The target was an HTH hxlR-type domain-containing protein from Acidiplasma.

Target sequence: MESDKRFQELINQINGKWDLIIVNMLKTGEFHFNELLKNINGITPKALSDSLKKLLAHGIIQKDIKNINPVNIVYKLTEKGNALINPINSLVNWQIQCDKKR

Starting minibinder sequence: DDDDEDLEKRMKKAIKRFKEKSEELEELIKEIYKKIKKKSKEEFIDVTDLFYDVKEYVKEEKDEVSAKQYEDFVEFFEDLIEDLEELLKN

Co-folded model of the target and the binder:
Amino acid sequence: MESDKRFQELINQINGKWDLIIVNMLKTGEFHFNELLKNINGITPKALSDSLKKLLAHGIIQKDIKNINPVNIVYKLTEKGNALINPINSLVNWQIQCDKKR
Amino acid sequence: DDDDEDLEKRMKKAIKRFKEKSEELEELIKEIYKKIKKKSKEEFIDVTDLFYDVKEYVKEEKDEVSAKQYEDFVEFFEDLIEDLEELLKN
């Protein structure tokens, strides 16, 4: 029951189609919005904006305002967001192991 | 030929709508910049960054931008315009 509640809390933060894709992309550094738009195949600017807002609200990513004139904002992982990379890798490893044959 | 002509018409219409919404949004940004209150400044900065990032994407991708993408960008700019108009009400 407590573990089920904690799982629901986890899912509420990262259950969007693009949420973990964005987190995984940001593991290599900081990105501008247009760079995320370019590197995530099939994402619309609305879907990207919505996912970024959600990840910001949950403290998984942060924005860094490099300059105001002209406006220059990048997105990067927080410590909380960086902690998600190993779980993501474990999920990828699970997928790989399930695809292996003798 | 007819399929090529239909695609060309869709592309021209999408580009025209993109240019029209881009101009509308740019004028609204200029107007708000003159009037913005401290409380609303972060939202204005966010919308401005999103607008110019999409414009930069279109400039960099040039002929690689599809009609569907232009249509998606127009819809997104319409949302940004609504966000800025809400800032003006406050």

Every structure and effect reported here was predicted by computation rather than measured.

## Threonine at position 76

The expectation from modelling was that Phe76 to Thr greatly weakened binding. In the starting design, this ring on the binder's third helix lay against target Phe33, Pro45, Lys46 and Ser49, whereas the variant could not be placed reliably on the target. A small, polar threonine presumably could not cover so broad a patch. The starting design remained the current lead.

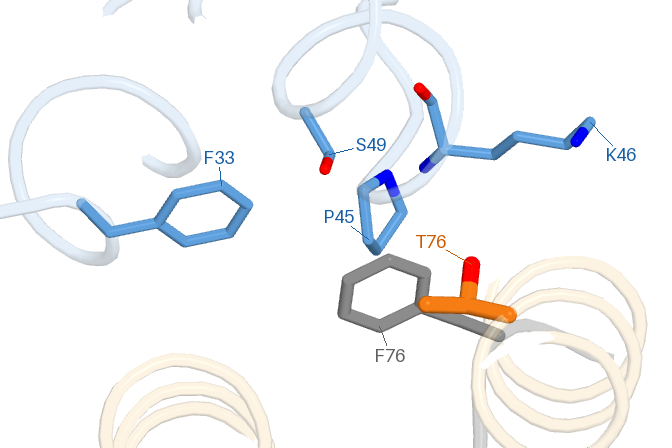
Phe76 to Thr, with the old side chain in gray, the new one in orange, and target Phe33, Pro45, Lys46 and Ser49 in blue. Each close-up shows one of several predicted models, with close polar atoms joined by dashes; the text goes by what most predictions agree on, which may be fewer bonds.

## Asparagine at position 49

Next to the current lead, the Asp49 to Asn variant was predicted to bind better. Both side chains, on the second helix, rested against target Val71 and Ile73 and hydrogen bonded to the Ile73 backbone, so the contacts alone did not explain the gain. A neutral amide may have been easier to bury beside these nonpolar residues than a charged carboxylate. The edit was carried forward.

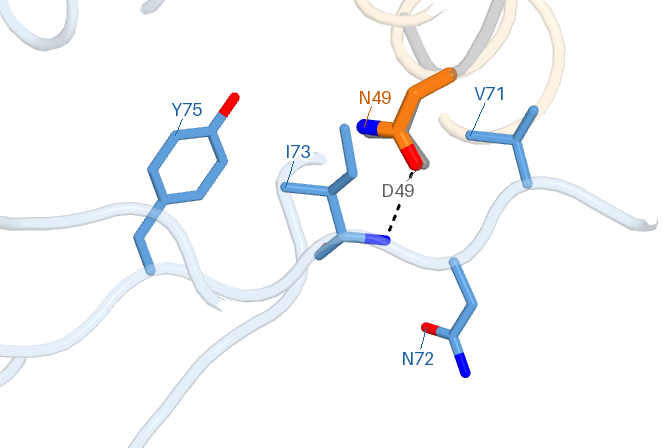
Asp49 to Asn, beside target Val71, Asn72, Ile73 and Tyr75.

## Lysine at position 76

When Phe76 to Lys was assessed, the modelled binder fell far short of the current lead. No dependable complex emerged once the ring was gone. A flexible lysine probably replaced the flat aromatic surface poorly, and its charge may have been unwelcome near target Lys46. Phe76 was retained.

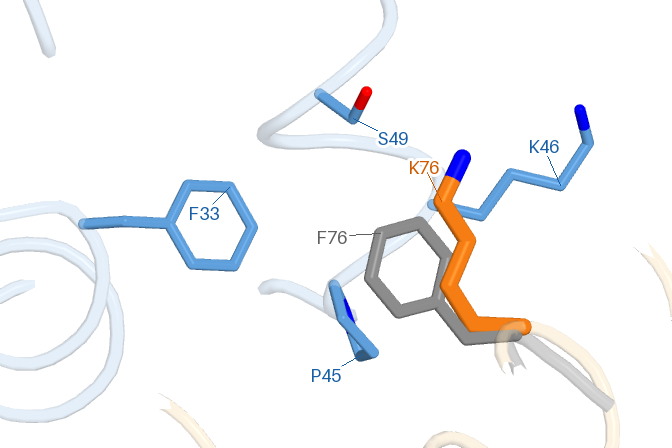
Phe76 to Lys, laid onto the earlier design's pose, with target Phe33, Pro45, Lys46 and Ser49.

## Glutamate at position 79

Predicted engagement of the target by the Asp79 to Glu variant was essentially unchanged. The aspartate, on the third helix, only grazed target Lys46, while the longer glutamate lay along it and formed a salt bridge. Such ion pairs often yield little because both charges must give up some water, which may have applied here. The edit was not adopted.

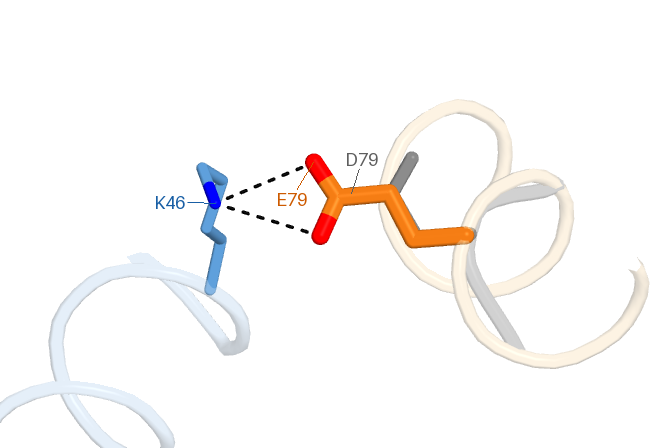
Asp79 to Glu, beside target Lys46.

## Asparagine at position 66

Ser66 to Asn tended to leave computed binding alone. Neither residue, in a loop of the binder, made lasting contact with the target, so exchanging one small polar side chain for another probably left the interface undisturbed. The current lead stood.

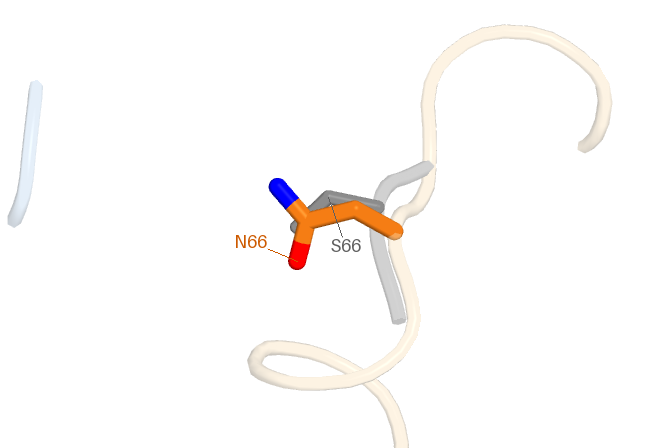
Ser66 to Asn, with no target residue near enough to be drawn.

## Tyrosine at position 76

Phe76 to Tyr was expected to weaken binding. Although tyrosine preserved the ring that had met target Phe33 and Pro45, the variant's placement was uncertain. The loss was smaller than with threonine or lysine, suggesting that the ring was useful but the added hydroxyl was poorly accommodated. The edit was discarded.

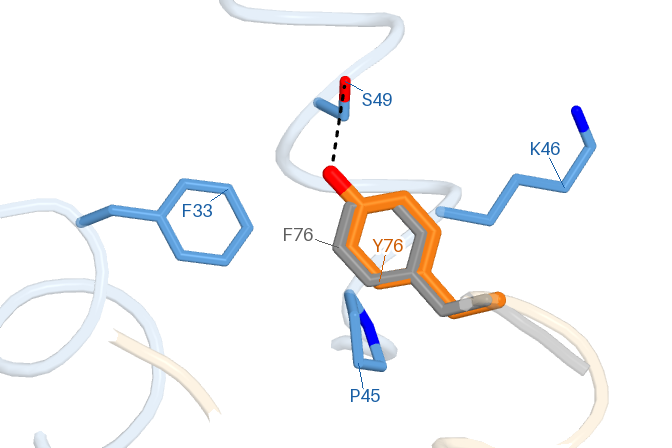
Phe76 to Tyr, with target Phe33, Pro45, Lys46 and Ser49.

## Leucine at position 53

Compared with the current lead, the Asp53 to Leu variant bound far worse in the prediction. The aspartate, on the second helix, had sat against target Phe33 and Asn34 and hydrogen bonded to the Phe33 backbone. With leucine, no convincing arrangement was found, perhaps because a bulky nonpolar group crowded that polar backbone. Asp53 stayed.

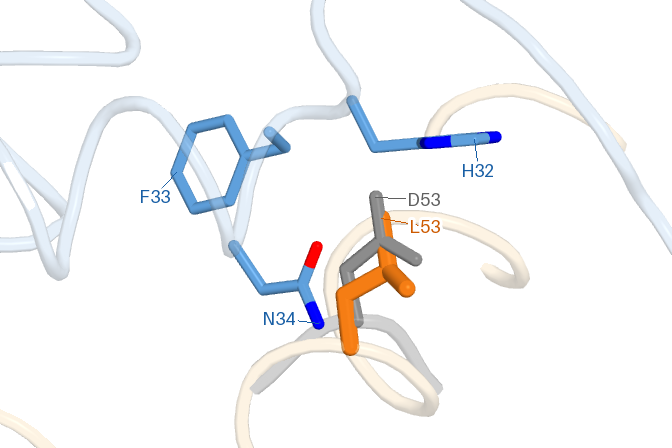
Asp53 to Leu, near target His32, Phe33 and Asn34.

## Positions 8, 45 and 50

Glu8 to Leu, Ile45 to Leu and Leu50 to Glu were assessed together, and the binder was predicted to outperform the current lead. On the second helix, Leu45 settled against target Ile68 and Val71, which isoleucine had only brushed. Glu50 kept the contact with target Phe33 and added a hydrogen bond to target Ser49. Position 8, on the first helix, had no stable contact before or after.

Elsewhere, binder Lys41 met target Ile68, binder Glu42 leaned on target Lys63, and binder Asp53 gained a hydrogen bond to the backbone of target Asn34. The second helix seemed to fit more closely, although no single edit could be credited. All three were carried forward.

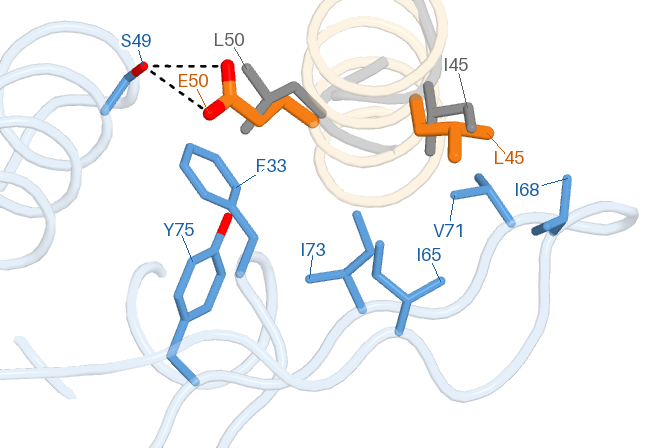
Ile45 to Leu and Leu50 to Glu, with target residues including Phe33, Ser49, Ile68 and Val71.

## Glutamine at position 49

Modelled engagement by the Asn49 to Gln variant waned. Glutamine preserved the contacts with target Val71 and Ile73, including the backbone hydrogen bond. Farther along, binder Val54 reached target Pro45, and the salt bridge to target Lys38 passed from binder Glu61 to Glu60. The longer side chain may have shifted the helix, but the contacts gave no clear cause. Asn49 was retained.

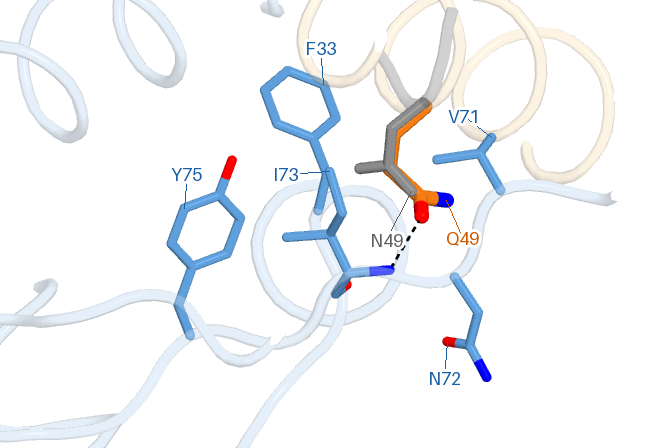
Asn49 to Gln, with target Phe33, Val71, Asn72, Ile73 and Tyr75.

## Positions 54, 57 and 79

Taken together, Val54 to Glu, Tyr57 to Phe and Asp79 to Glu tended to worsen predicted binding. Glu54 pressed on target Phe33 and Pro45, which valine had scarcely reached, while Phe57 preserved tyrosine's contacts with target Leu37 and Lys38. Glu79 paired with target Lys46, and binder Lys41 lost target Ile68. Since Glu79 alone had been neutral earlier, a charge against nonpolar residues or the missing tyrosine hydroxyl seemed the likelier cause. None was kept.

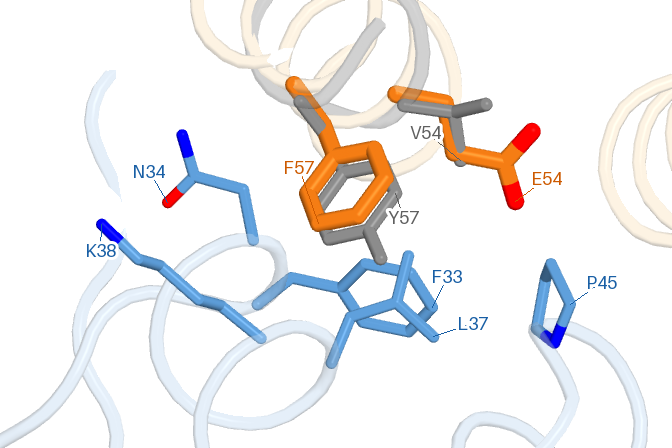
Tyr57 to Phe and Val54 to Glu, with target Phe33, Asn34, Leu37, Lys38 and Pro45.

## Serine at position 76

The prediction was that Phe76 to Ser sharply weakened binding. The variant had no well-defined position on the target, presumably because serine, like threonine, was too small and polar to replace the ring against target Phe33 and Pro45. The current lead was unchanged.

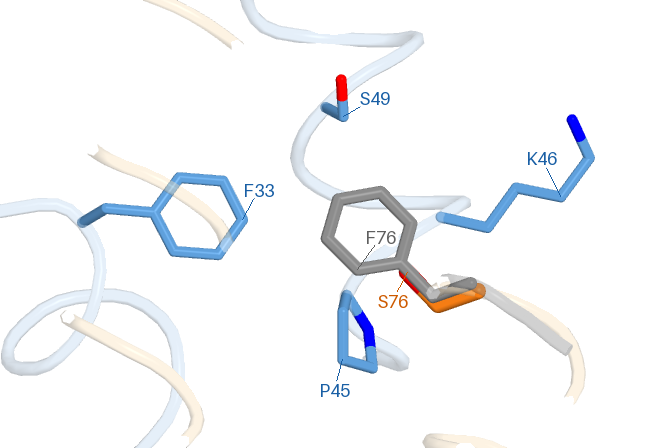
Phe76 to Ser, with target Phe33, Pro45, Lys46 and Ser49.

## Positions 49, 72 and 76

Beside the current lead, the variant combining Asn49 to Leu, Asp72 to Leu and Phe76 to Met was computed to bind far worse. No reliable complex was obtained. The edits removed an amide that had bonded to the backbone of target Ile73, an acid that had touched target Thr44, and the ring at position 76. Any of these losses could have contributed, and all three edits were dropped.

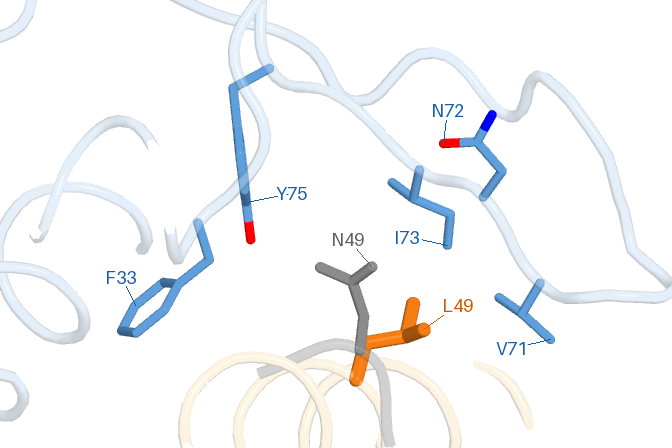
Asn49 to Leu, with target Phe33, Val71, Asn72, Ile73 and Tyr75.

## Alanine at position 33

On assessment of Tyr33 to Ala, the modelled binder far outperformed the current lead. This tyrosine on the binder's first helix had rested against target Asn69, whereas alanine made no persistent contact, and binder Lys41 also parted from target Ile68. The lost contacts did not explain the gain, although the large ring may have hindered the seating of the binder. The edit was carried forward.

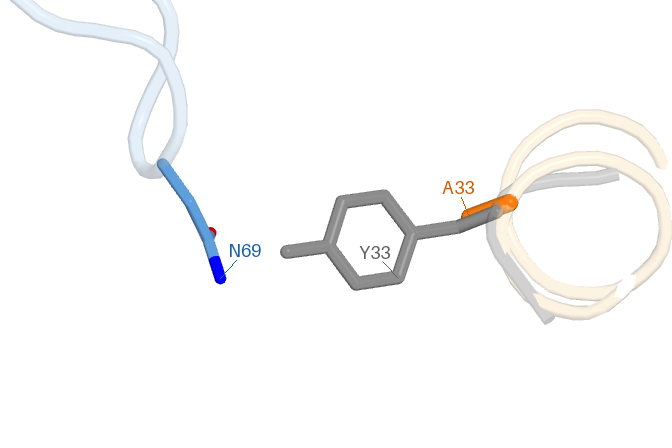
Tyr33 to Ala, beside target Asn69.

## Positions 53, 54 and 73

With Asp53 to Asn, Val54 to Met and Phe73 to Leu, predicted engagement declined. Asn53 preserved both backbone hydrogen bonds, and Met54 spread across target Phe33, Asn34, Leu37 and Pro45. Leu73, on the third helix, kept target Pro45 but lost Leu37. Crowding by methionine or removal of the ring might have outweighed the added contacts, but the effects could not be separated. The variant was set aside.

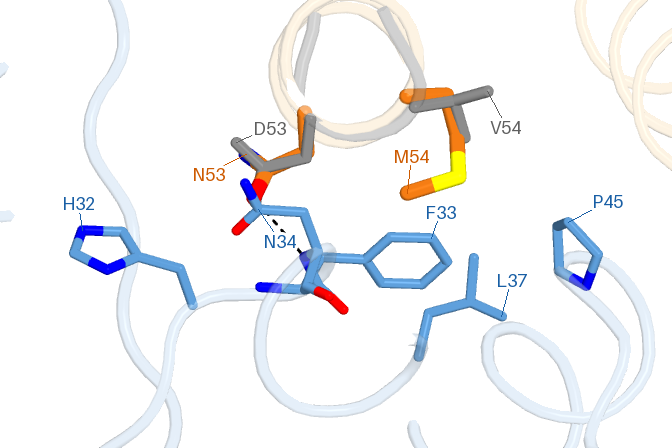
Asp53 to Asn and Val54 to Met, with target His32, Phe33, Asn34, Leu37 and Pro45.

## Glutamate at position 79 revisited

Asp79 to Glu, applied to the newer lead, again tended to leave computed binding as it was. Aspartate already formed a salt bridge with target Lys46 here, and glutamate's additional packing against that lysine apparently added little. The edit was not retained.

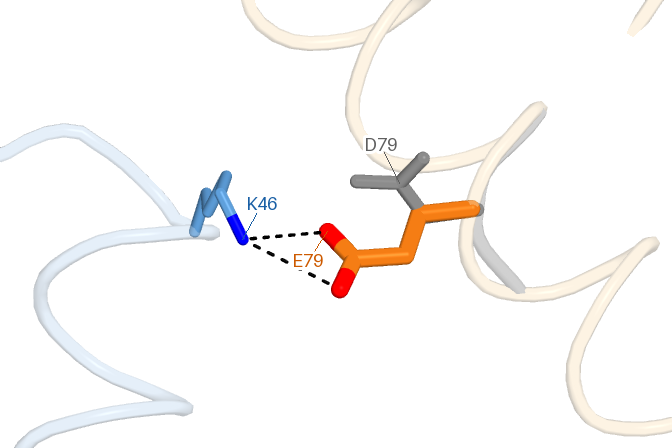
Asp79 to Glu, with target Lys46.

## Serine at position 76 revisited

Phe76 to Ser was expected to weaken binding greatly in this background too. This time the complex could be interpreted: of the ring's four target partners, serine reached only Pro45. Binder Phe73 also lost target Leu37, while binder Val54 gained target Pro45. This supported the inference that the site needed a broad nonpolar side chain, and Phe76 stayed.

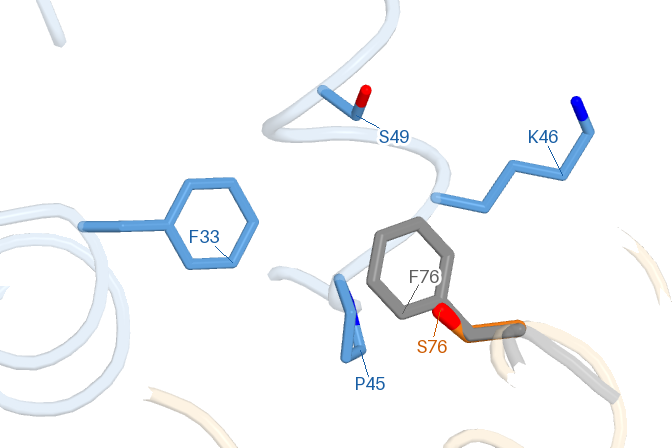
Phe76 to Ser, near target Phe33, Pro45, Lys46 and Ser49.

## Positions 6, 38, 53 and 79

Relative to the current lead, the variant with Asp6 to Ala, Lys38 to Pro, Asp53 to Gly and Asp79 to Glu was predicted to bind better. Binder positions 6 and 38 made no sustained target contact in either form. Gly53 only skimmed target Phe33 and Asn34, giving up both backbone hydrogen bonds, and Glu79 added packing to the salt bridge with target Lys46.

Binder Asn49 switched its hydrogen bond from the backbone of target Ile73 to target Tyr75. Binder Val54 and Glu56 gained target Pro45 and Asn34, respectively, while binder Phe73 lost target Leu37. Glycine may have let the helix settle where leucine had crowded it, although its effect was not isolated. All four edits were carried forward.

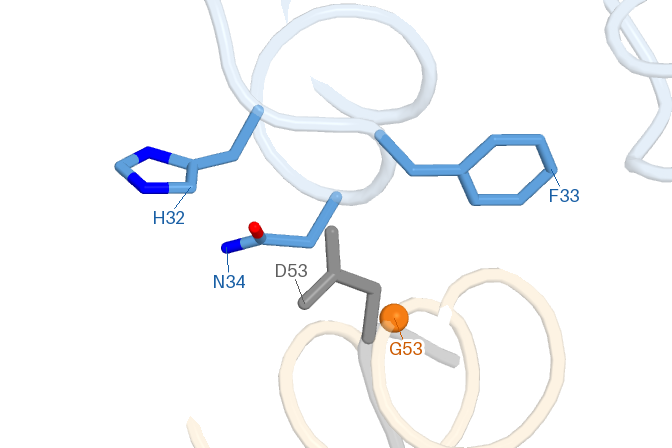
Asp53 to Gly, near target His32, Phe33 and Asn34.

## Positions 46, 49, 57 and 76

Asp46 to Glu, Asn49 to Gln, Tyr57 to Lys and Phe76 to Tyr were assessed jointly, and the modelled binder greatly underperformed the current lead. Glu46 kept the salt bridge to target Lys63 and bonded to target Tyr75, while Gln49 bonded to the backbone of target Ile73 instead of Tyr75. Lys57 held target Leu37 but lost Lys38, and Tyr76 retained all four of the ring's partners.

Binder Glu50 lost its hydrogen bond to target Ser49, and binder Glu56 left target Asn34. Binder Glu42 gained target Ile65, and binder Glu60 replaced Glu61 opposite target Lys38. Gln49 and Tyr76 had each been unfavorable alone and plausibly contributed, as might repulsion between binder Lys57 and target Lys38. None was adopted.

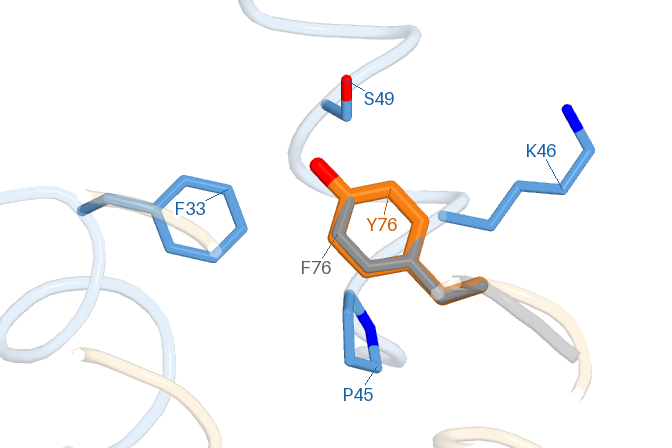
Phe76 to Tyr, with target Phe33, Pro45, Lys46 and Ser49.

## The resulting design

The best design was predicted to bind far better than the start. It carried Asp6 to Ala, Glu8 to Leu, Tyr33 to Ala, Lys38 to Pro, Ile45 to Leu, Asp49 to Asn, Leu50 to Glu, Asp53 to Gly and Asp79 to Glu, and its interface was modelled with confidence.

Final sequence: DDDDEALLKRMKKAIKRFKEKSEELEELIKEIAKKIKPKSKEEFLDVTNEFYGVKEYVKEEKDEVSAKQYEDFVEFFEELIEDLEELLKN

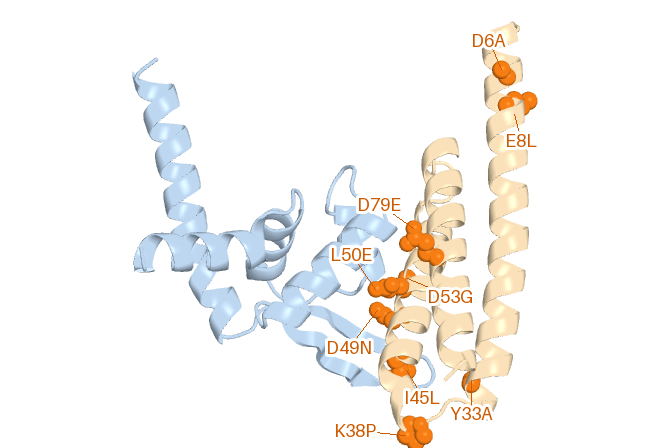
The final complex, with the target in pale blue, the binder in pale orange and the side chains that differ from the start as orange spheres.

The predictions favored an interface carried by the binder's second and third helices. The clearest preference was for phenylalanine at position 76, against target Phe33, Pro45, Lys46 and Ser49. Position 49 favored a short neutral amide near target Ile73 and Tyr75, and binder position 33 favored alanine over tyrosine. Leu45, Glu50 and Gly53 were favored only as parts of combined edits.

Around these, binder Val54 and Phe73 covered target Pro45, and binder Tyr57 covered target Leu37 and Lys38, although none was varied alone. Acidic side chains met the target's lysines, with Glu42 and Asp46 at Lys63, Glu61 at Lys38, and either acid at position 79 at Lys46. The predictions argued against small, charged or hydroxyl-bearing residues at binder position 76, glutamine at 49 and leucine at 53, and less certainly against larger residues at 54 or replacing Tyr57.